# Nanobody design against an Anaerococcus DNA-packaging protein

The target is a DNA-packaging protein from Anaerococcus, possibly a single domain of it.

Target sequence: MKNAEKIDSLTTLVKQREGILNSVQDEYIKAIVEGVIKELEKQHGISVNLDDMDIFMLIVDMASFRYSNRDSIEGFPKHLEYRLRNFYINKSNDIEGE

Starting nanobody (VHH), numbered sequentially along the chain: QVQLQESGGGLVQAGGSLRLSCAASGSISSNDTMGWYRQAPGKQRELVAVILGDFTMYADSVKGRFTISRDNAKNTVYLQMDSLRPEDTAVYYCNAGIVRGGYYEYWGQGTQVTVSS

Backbone model:
């Protein structure tokens, strides 16, 4: 299953970036990954294609941030916001070319 | 702070091979993302390959021809490019993404790869 394998890869990469060596939080981290995907689709109108390397790595970074800041209500760091805005611009207005 | 320096670009005939290197100075770990982007004249910069720990991912246009690897002892990332085609002609940039203490992104200066038919 192509998408199931990619969700597992995303979960593993979040663990790797956060230095998590055990599987105790795997279902929690998977839920964060799935939540980020839903956020991109529902709140930002992005059709998530997990074969797109840019969106794949954006999801890893967003989920890693959510995991590290799970007790916070603050928004994403500015760099991640810039990457997200680039998807908006590219998706809805190719004239600018970003 | 991290500085990235690419090398290994040049002129090569179609079907040939090149190996790009990206030496990193400063604090980089295997938990940090490193990757290669490329930009052809008049085109947007595109992600070609990424490595994070043992994980690798490639753009469809280069799968089976390009291989990214990392030597952690030397803080160096490589891009082995085989079966090169004229459409691979571009400036290739090394990139590093670091998540410790915030989020930081670093870019090299780029190295030109030209594939003649």
């Amino acid at each position: 299953m192509k998408n199931a394998e990619k969700i597992d890869s995303l979960t593993t990469l979040v663990k790797q970036r956060e230095g998590i060596l055990n599987s105790v939080q795997d279902e929690y981290i998977k839920a964060i990954v799935e939540g980020v995907i839903k956020e991109l689709e529902k709140q930002h109108g992005i059709s998530v294609n997990l074969d797109d390397m840019d969106i794949f790595m954006l999801i890893v970074d967003m989920a890693s941030f959510r995991y590290s800041n799970r007790d916070s209500i603050e928004g994403f760091p500015k760099h991640l916001e810039y990457r997200l805005r680039n998807f908006y611009i590219n998706k809805s207005n190719d004239i600018e070319g970003e | 702070q991290v500085q990235l320096q690419e090398s290994g670009g040049g002129l090569v005939q179609a079907g040939g091979s090149l190996r790009l290197s990206c030496a990193a100075s400063g604090s980089i770990s295997s938990n940090d993302t490193m990757g290669w982007y490329r930009q052809a004249p008049g085109k947007q910069r595109e992600l070609v390959a990424v490595i994070l720990g043992d994980f690798t991912m490639y753009a469809d246009s280069v799968k089976g021809r390009f291989t990214i690897s990392r030597d952690n002892a030397k803080n160096t990332v490589y891009l082995q490019m085989d079966s090169l085609r004229p459409e691979d002609t571009a400036v290739y940039y090394c990139n590093a993404g670091i998540v410790r203490g915030g989020y930081y992104e670093y870019w090299g200066q780029g190295t030109q790869v030209t594939v003649s038919s």

All structures and binding effects here are model predictions, and none has been tested at the bench.

## CDR contacts with the target's helices

The first mutant is S30T/Y103Q/E105L. In the starting binder, S30 has no steady contact and E105 rests on target H79, while Y103 packs against target D61, H79 and L80 and hydrogen-bonds to R83. The mutant ranks lower, so the starting design remains the current lead. The model cannot place it reliably on the target. Disturbing two CDR3 contacts at once may be responsible, but the mutations cannot be judged separately.

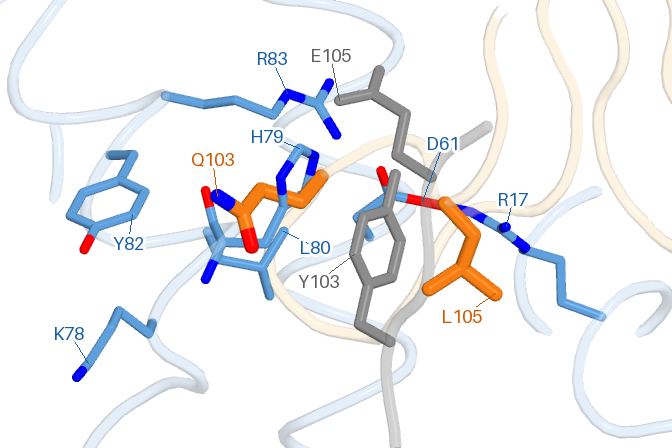
Y103Q and E105L, with the mutant laid onto the earlier pose near target D61, H79, L80 and R83; old side chains are gray, new ones orange and target residues blue. The close-ups each come from a single predicted structure, whose polar contacts are dashed; only those that persist from model to model count as bonds in the text.

T33V replaces a CDR1 threonine that hydrogen-bonds to target R17. Predicted binding is essentially unchanged, and the lead keeps threonine. Valine, similar in size but without a hydroxyl, packs against target R17 and M57. The added nonpolar contact probably offsets the lost hydrogen bond.

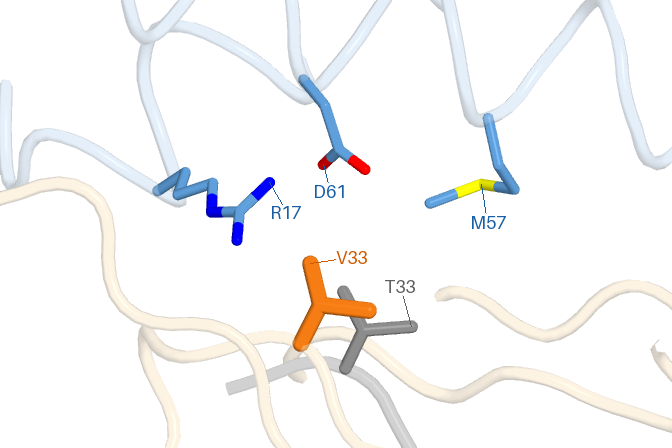
T33V beside target R17, M57 and D61.

In CDR2, F55L changes a ring that lies against target L13 and F56. The mutation is predicted to weaken binding and is dropped. No dependable pose emerges, so its contacts are unknown. Leucine is still hydrophobic, which suggests that this patch needs the reach or flat face of the phenyl ring.

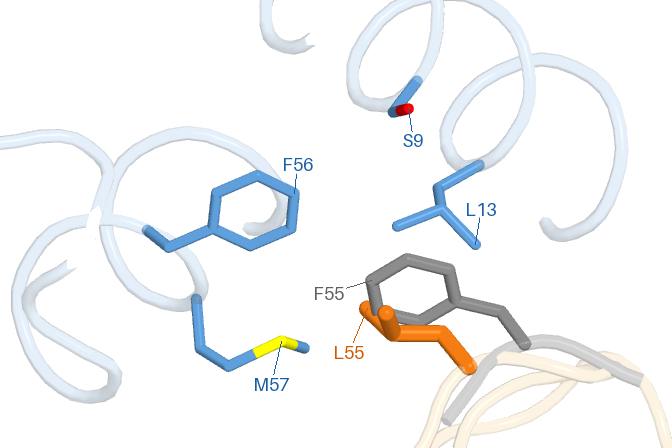
F55L with target S9, L13, F56 and M57.

Y103F removes the hydroxyl from the CDR3 tyrosine that touches target D61, H79 and L80 and hydrogen-bonds to R83. It ranks level with the lead, which stays as it is. Phenylalanine retains the packing on target D61 and H79 but loses L80 and R83, so those two contacts appear to contribute little.

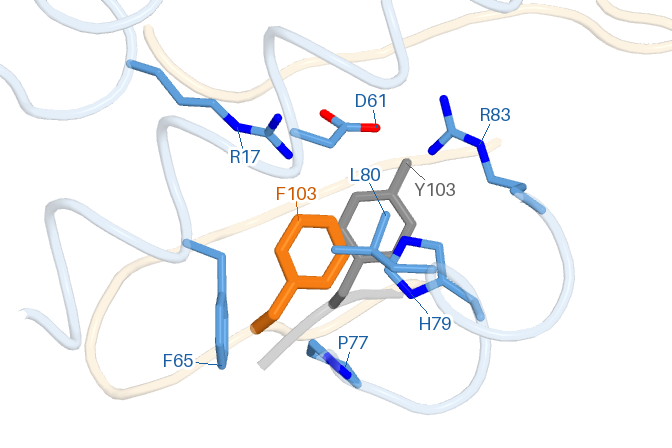
Y103F among target D61, H79, L80 and R83.

G53N adds a side chain at a CDR2 position that only grazes target Q16. The score does not distinguish it from the lead, and it is set aside. Asparagine makes no firmer contact with Q16. Elsewhere, binder L47 gains packing on target D54 while binder L52 loses target L13, a trade that may cancel out.

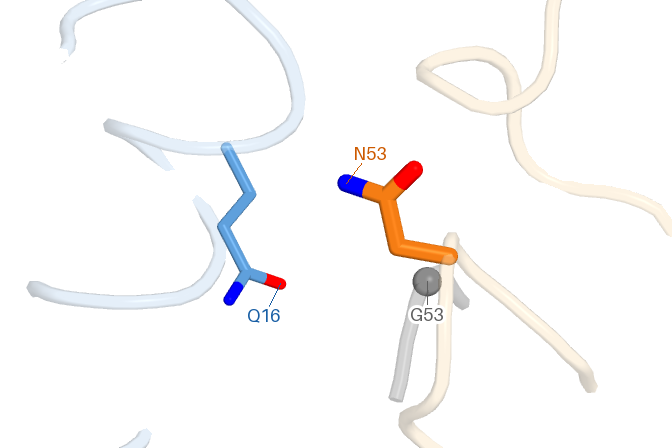
G53N next to target Q16.

Binder Y58, also in CDR2, has only a marginal contact with target M53. Y58L leaves the predicted stability of the complex about the same and is not adopted. Leucine is just as peripheral, so there is probably little here for either side chain to contribute.

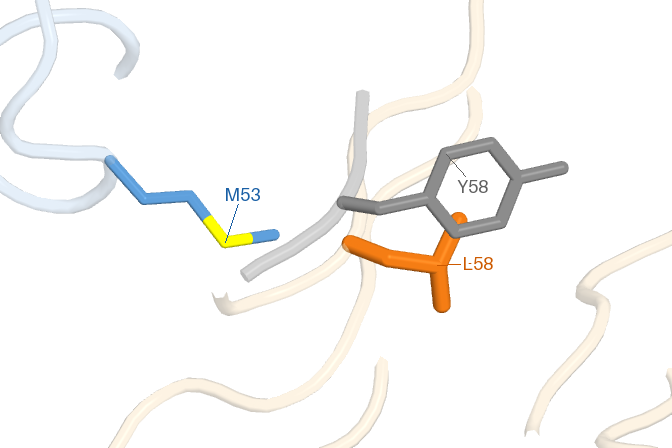
Y58L near target M53.

## CDR3 and the surface around target R17 and D61

G97R puts a long, positive side chain on a CDR3 glycine whose backbone hydrogen-bonds to target R17. This mutant is superior by the score and becomes the current lead. The backbone bond is gone, and the new arginine sits near target R83, a like charge that would ordinarily repel it. These contacts do not explain the gain.

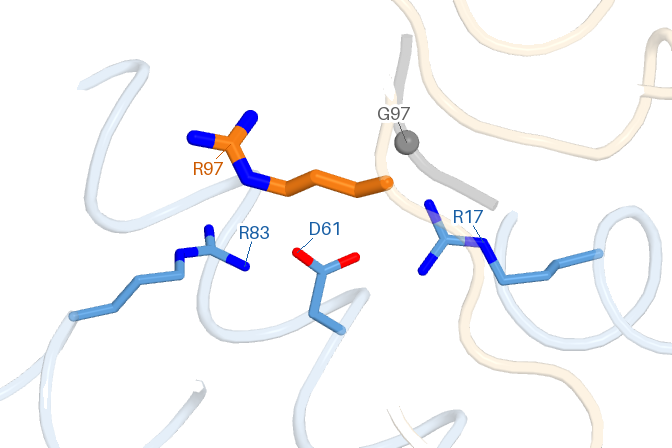
G97R with target R17, D61 and R83.

The next mutant is N31S/V99Y/E105D. In the lead, N31 of CDR1 packs on target R17, V99 of CDR3 lies against target R17, D61, S64 and F65, and E105 has no steady partner. The combination is predicted to destabilize the complex and is discarded.

S31 only brushes target Q16 and R17, and D105 remains unengaged. Y99 keeps R17, packs on target E18 and hydrogen-bonds to S68, but gives up the valine's other contacts. Binder Y103 also loses target P77. The lost packing may outweigh the new bond, although no single mutation can be blamed.

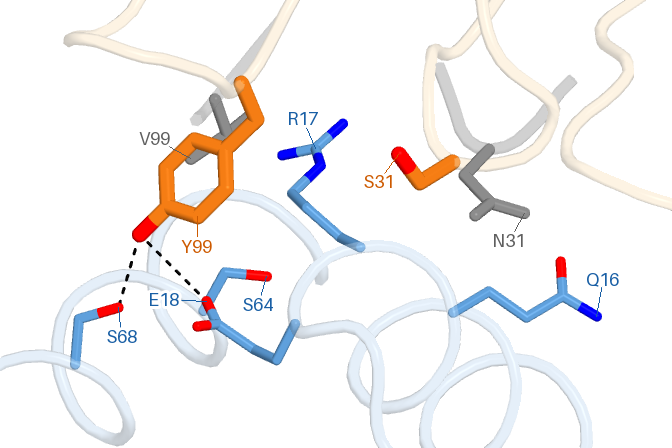
V99Y and N31S near target Q16, R17, E18, S64 and S68, with the old binder laid onto the new pose.

G102F introduces a ring where CDR3 makes only slight contact with target F65. The rank hardly moves, and glycine stays. The phenylalanine engages F65 no better, and binder Y103 slips off target P77. Added bulk seems to offer little when it finds no surface to lie against.

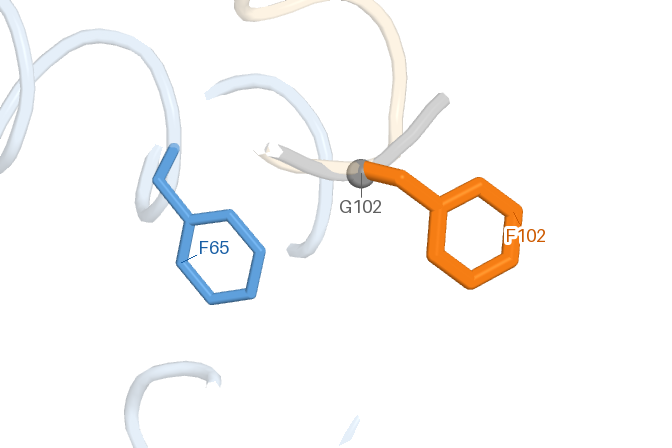
G102F beside target F65.

## The hydrophobic patch around target M53, F56 and M57

V50E/F55Y/Y58F alters CDR2, where V50 packs on target M53 and M57, F55 covers target L13 and F56, and Y58 skims target M53. The mutant ranks far lower, leaving the G97R lead in place. Its position on the target is too uncertain to read contacts from. Burying a carboxylate against two methionines is a plausible cause, but the hydroxyl added at the sensitive position 55 could also matter.

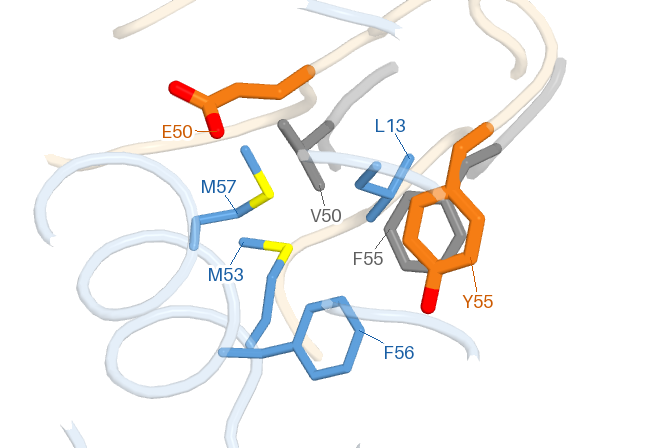
F55Y and V50E with target L13, M53, F56 and M57.

T33W returns to the CDR1 threonine that hydrogen-bonds to target R17. It is predicted to stabilize the complex and joins G97R in the current lead. Tryptophan packs on target M57 and V60 and hydrogen-bonds to D61. Binder N31 gains a backbone hydrogen bond to target R17, binder M57 reaches target D51, and binder R97 packs on target M57. Binder V99, meanwhile, lets go of target S64 and F65.

The indole probably suits this spot because it covers nonpolar surface while offering an NH to the nearby carboxylate. Valine, which made no difference in the starting design, is much smaller and has no side-chain donor.

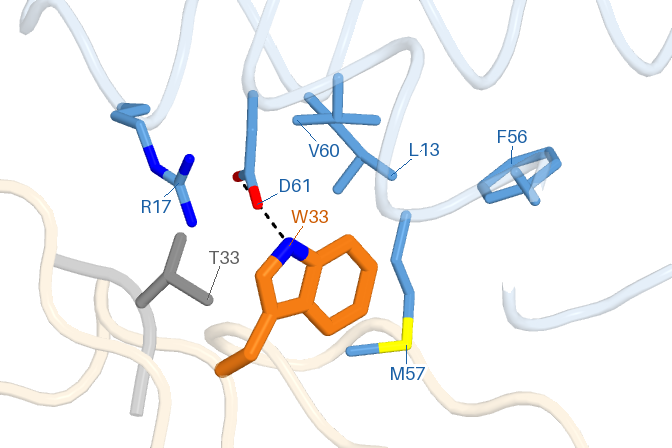
T33W among target L13, R17, F56, M57, V60 and D61.

Y103G strips the side chain from a CDR3 tyrosine that, in this lead, has just a glancing contact with target D61. No clear change in binding is predicted, and the lead retains tyrosine. Glycine sits at the fringe of target H79, while binder V99 trades target R17 for D61. In this background the ring appears dispensable.

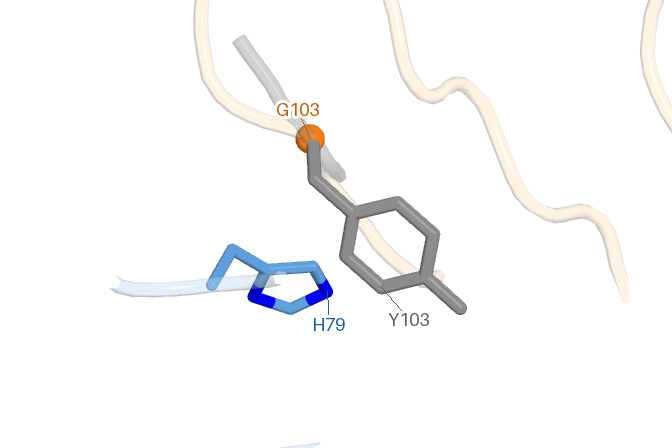
Y103G near target H79, with the old binder laid onto the new pose.

V50I adds one carbon to the CDR2 valine resting on target M53 and M57. The mutant ranks higher and takes over as the lead. Isoleucine touches the same methionines, while binder W33 and L52 both gain packing on target L13, and binder F55 gains target S9. A fuller nonpolar fit at position 50 may help its neighbors settle against the target.

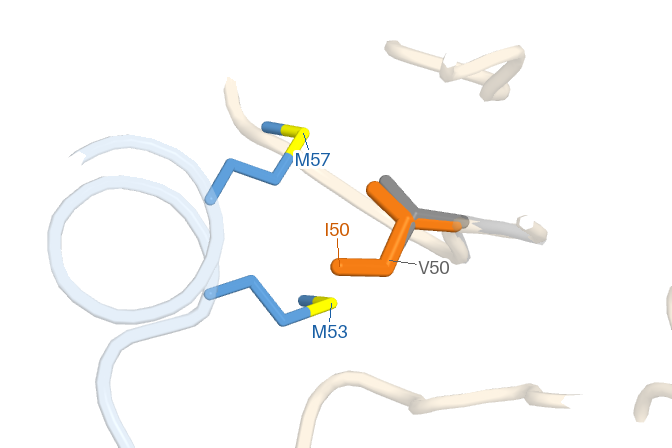
V50I against target M53 and M57, with the old binder laid onto the new pose.

## CDR2 and CDR3 along target Q16, R17 and R83

L52F/G53N/V99M changes two loops. Binder L52 packs on target L13, G53 lies at the edge of target Q16, and V99 packs on target R17. Together the mutations are predicted to strengthen binding, and all three are carried forward.

F52 spans target L13 and R17, N53 hydrogen-bonds to target Q16, and M99 reaches both target R17 and D61. Binder F55 loses target S9. Broader coverage around R17 and the new bond could each help, but the credit belongs to the set. G53N alone was neutral in the starting design and made no such bond, so its role may depend on its neighbors.

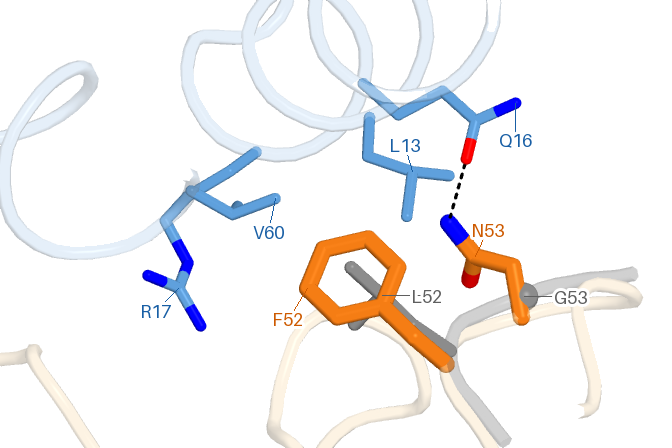
L52F and G53N with target L13, Q16, R17 and V60.

R97T shortens the CDR3 arginine, which in the current lead forms a salt bridge with target D54 and packs on target M57 and R83, despite sharing the latter's charge. The mutant is inferior by the score, so arginine stays. Threonine makes no steady contact, and binder N31 loses its backbone hydrogen bond to target R17. Arginine's length and charge likely both help here, outweighing any repulsion from R83.

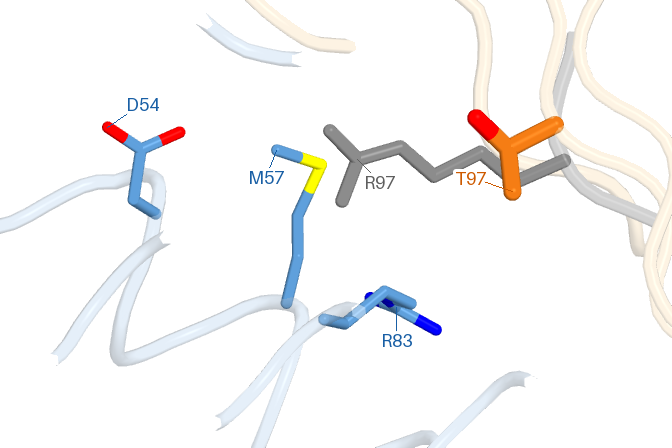
R97T near target D54, M57 and R83.

In F52L/R97E/M99Y, the replaced residues are F52, which lies on target L13 and R17, R97, which touches target D54, M57 and R83, and M99, which packs on target R17 and D61. Predicted binding is much weaker, and the lead is unchanged.

L52 only grazes target L13, Q16 and R17. E97 forms a salt bridge with target R83, but loses D54 and sits near the like charge of D61. Y99 keeps target R17 and again hydrogen-bonds to S68, without packing on D61. Binder W33 also pulls away from target L13 and F56. The new polar contacts apparently cannot compensate for these losses, though the share of each mutation is unknown.

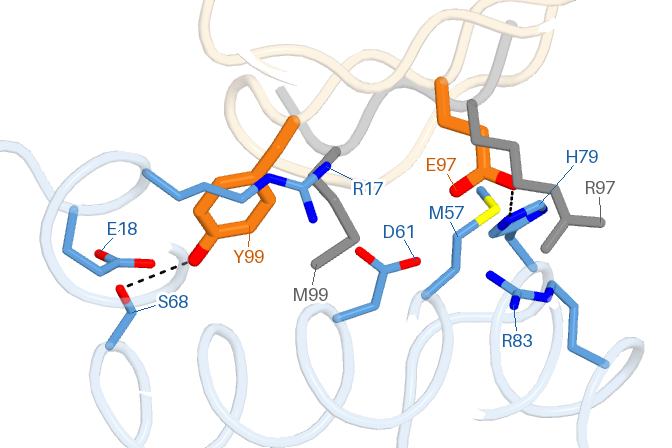
M99Y and R97E among target R17, E18, D61, S68 and R83.

## The complex as a whole

The best design is T33W/V50I/L52F/G53N/G97R/V99M. It ranks far higher than the starting nanobody, and its interface is predicted with confidence.

Final sequence: QVQLQESGGGLVQAGGSLRLSCAASGSISSNDWMGWYRQAPGKQRELVAIIFNDFTMYADSVKGRFTISRDNAKNTVYLQMDSLRPEDTAVYYCNARIMRGGYYEYWGQGTQVTVSS

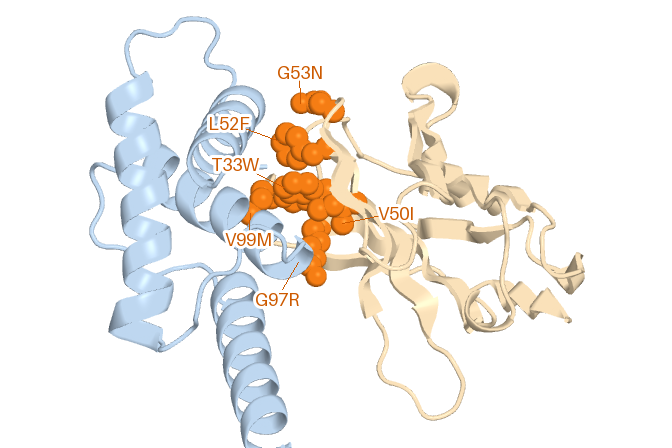
The whole final complex, with the target pale blue, the binder pale orange and side chains that differ from the start as orange spheres.

## What the target wants from a binder

The predictions favor close nonpolar coverage of the helical surface formed by target L13, M53, F56, M57 and V60. The binder supplies this with tryptophan at 33, isoleucine at 50 and phenylalanine at 55, supported by its L47 and M57. The tryptophan also offers a hydrogen bond to target D61.

Around that core, the model prefers a long, positive side chain at binder position 97, where arginine reaches target D54 and M57. Binder N31 engages target Q16 and R17. F52, N53 and M99 extend the coverage across target L13, Q16, R17 and D61, although they are favored only as a group. Binder positions 58, 102 and 103 tolerate the single mutations tried, with no predicted gain.

The clearest things to avoid are leucine in place of the ring at binder position 55 and a short side chain at 97. Glutamate at 50 or 97 and tyrosine at 99 are also suspect, though they appear only in combinations. A new hydrogen bond or salt bridge is not enough to raise the rank when packing is lost along with it.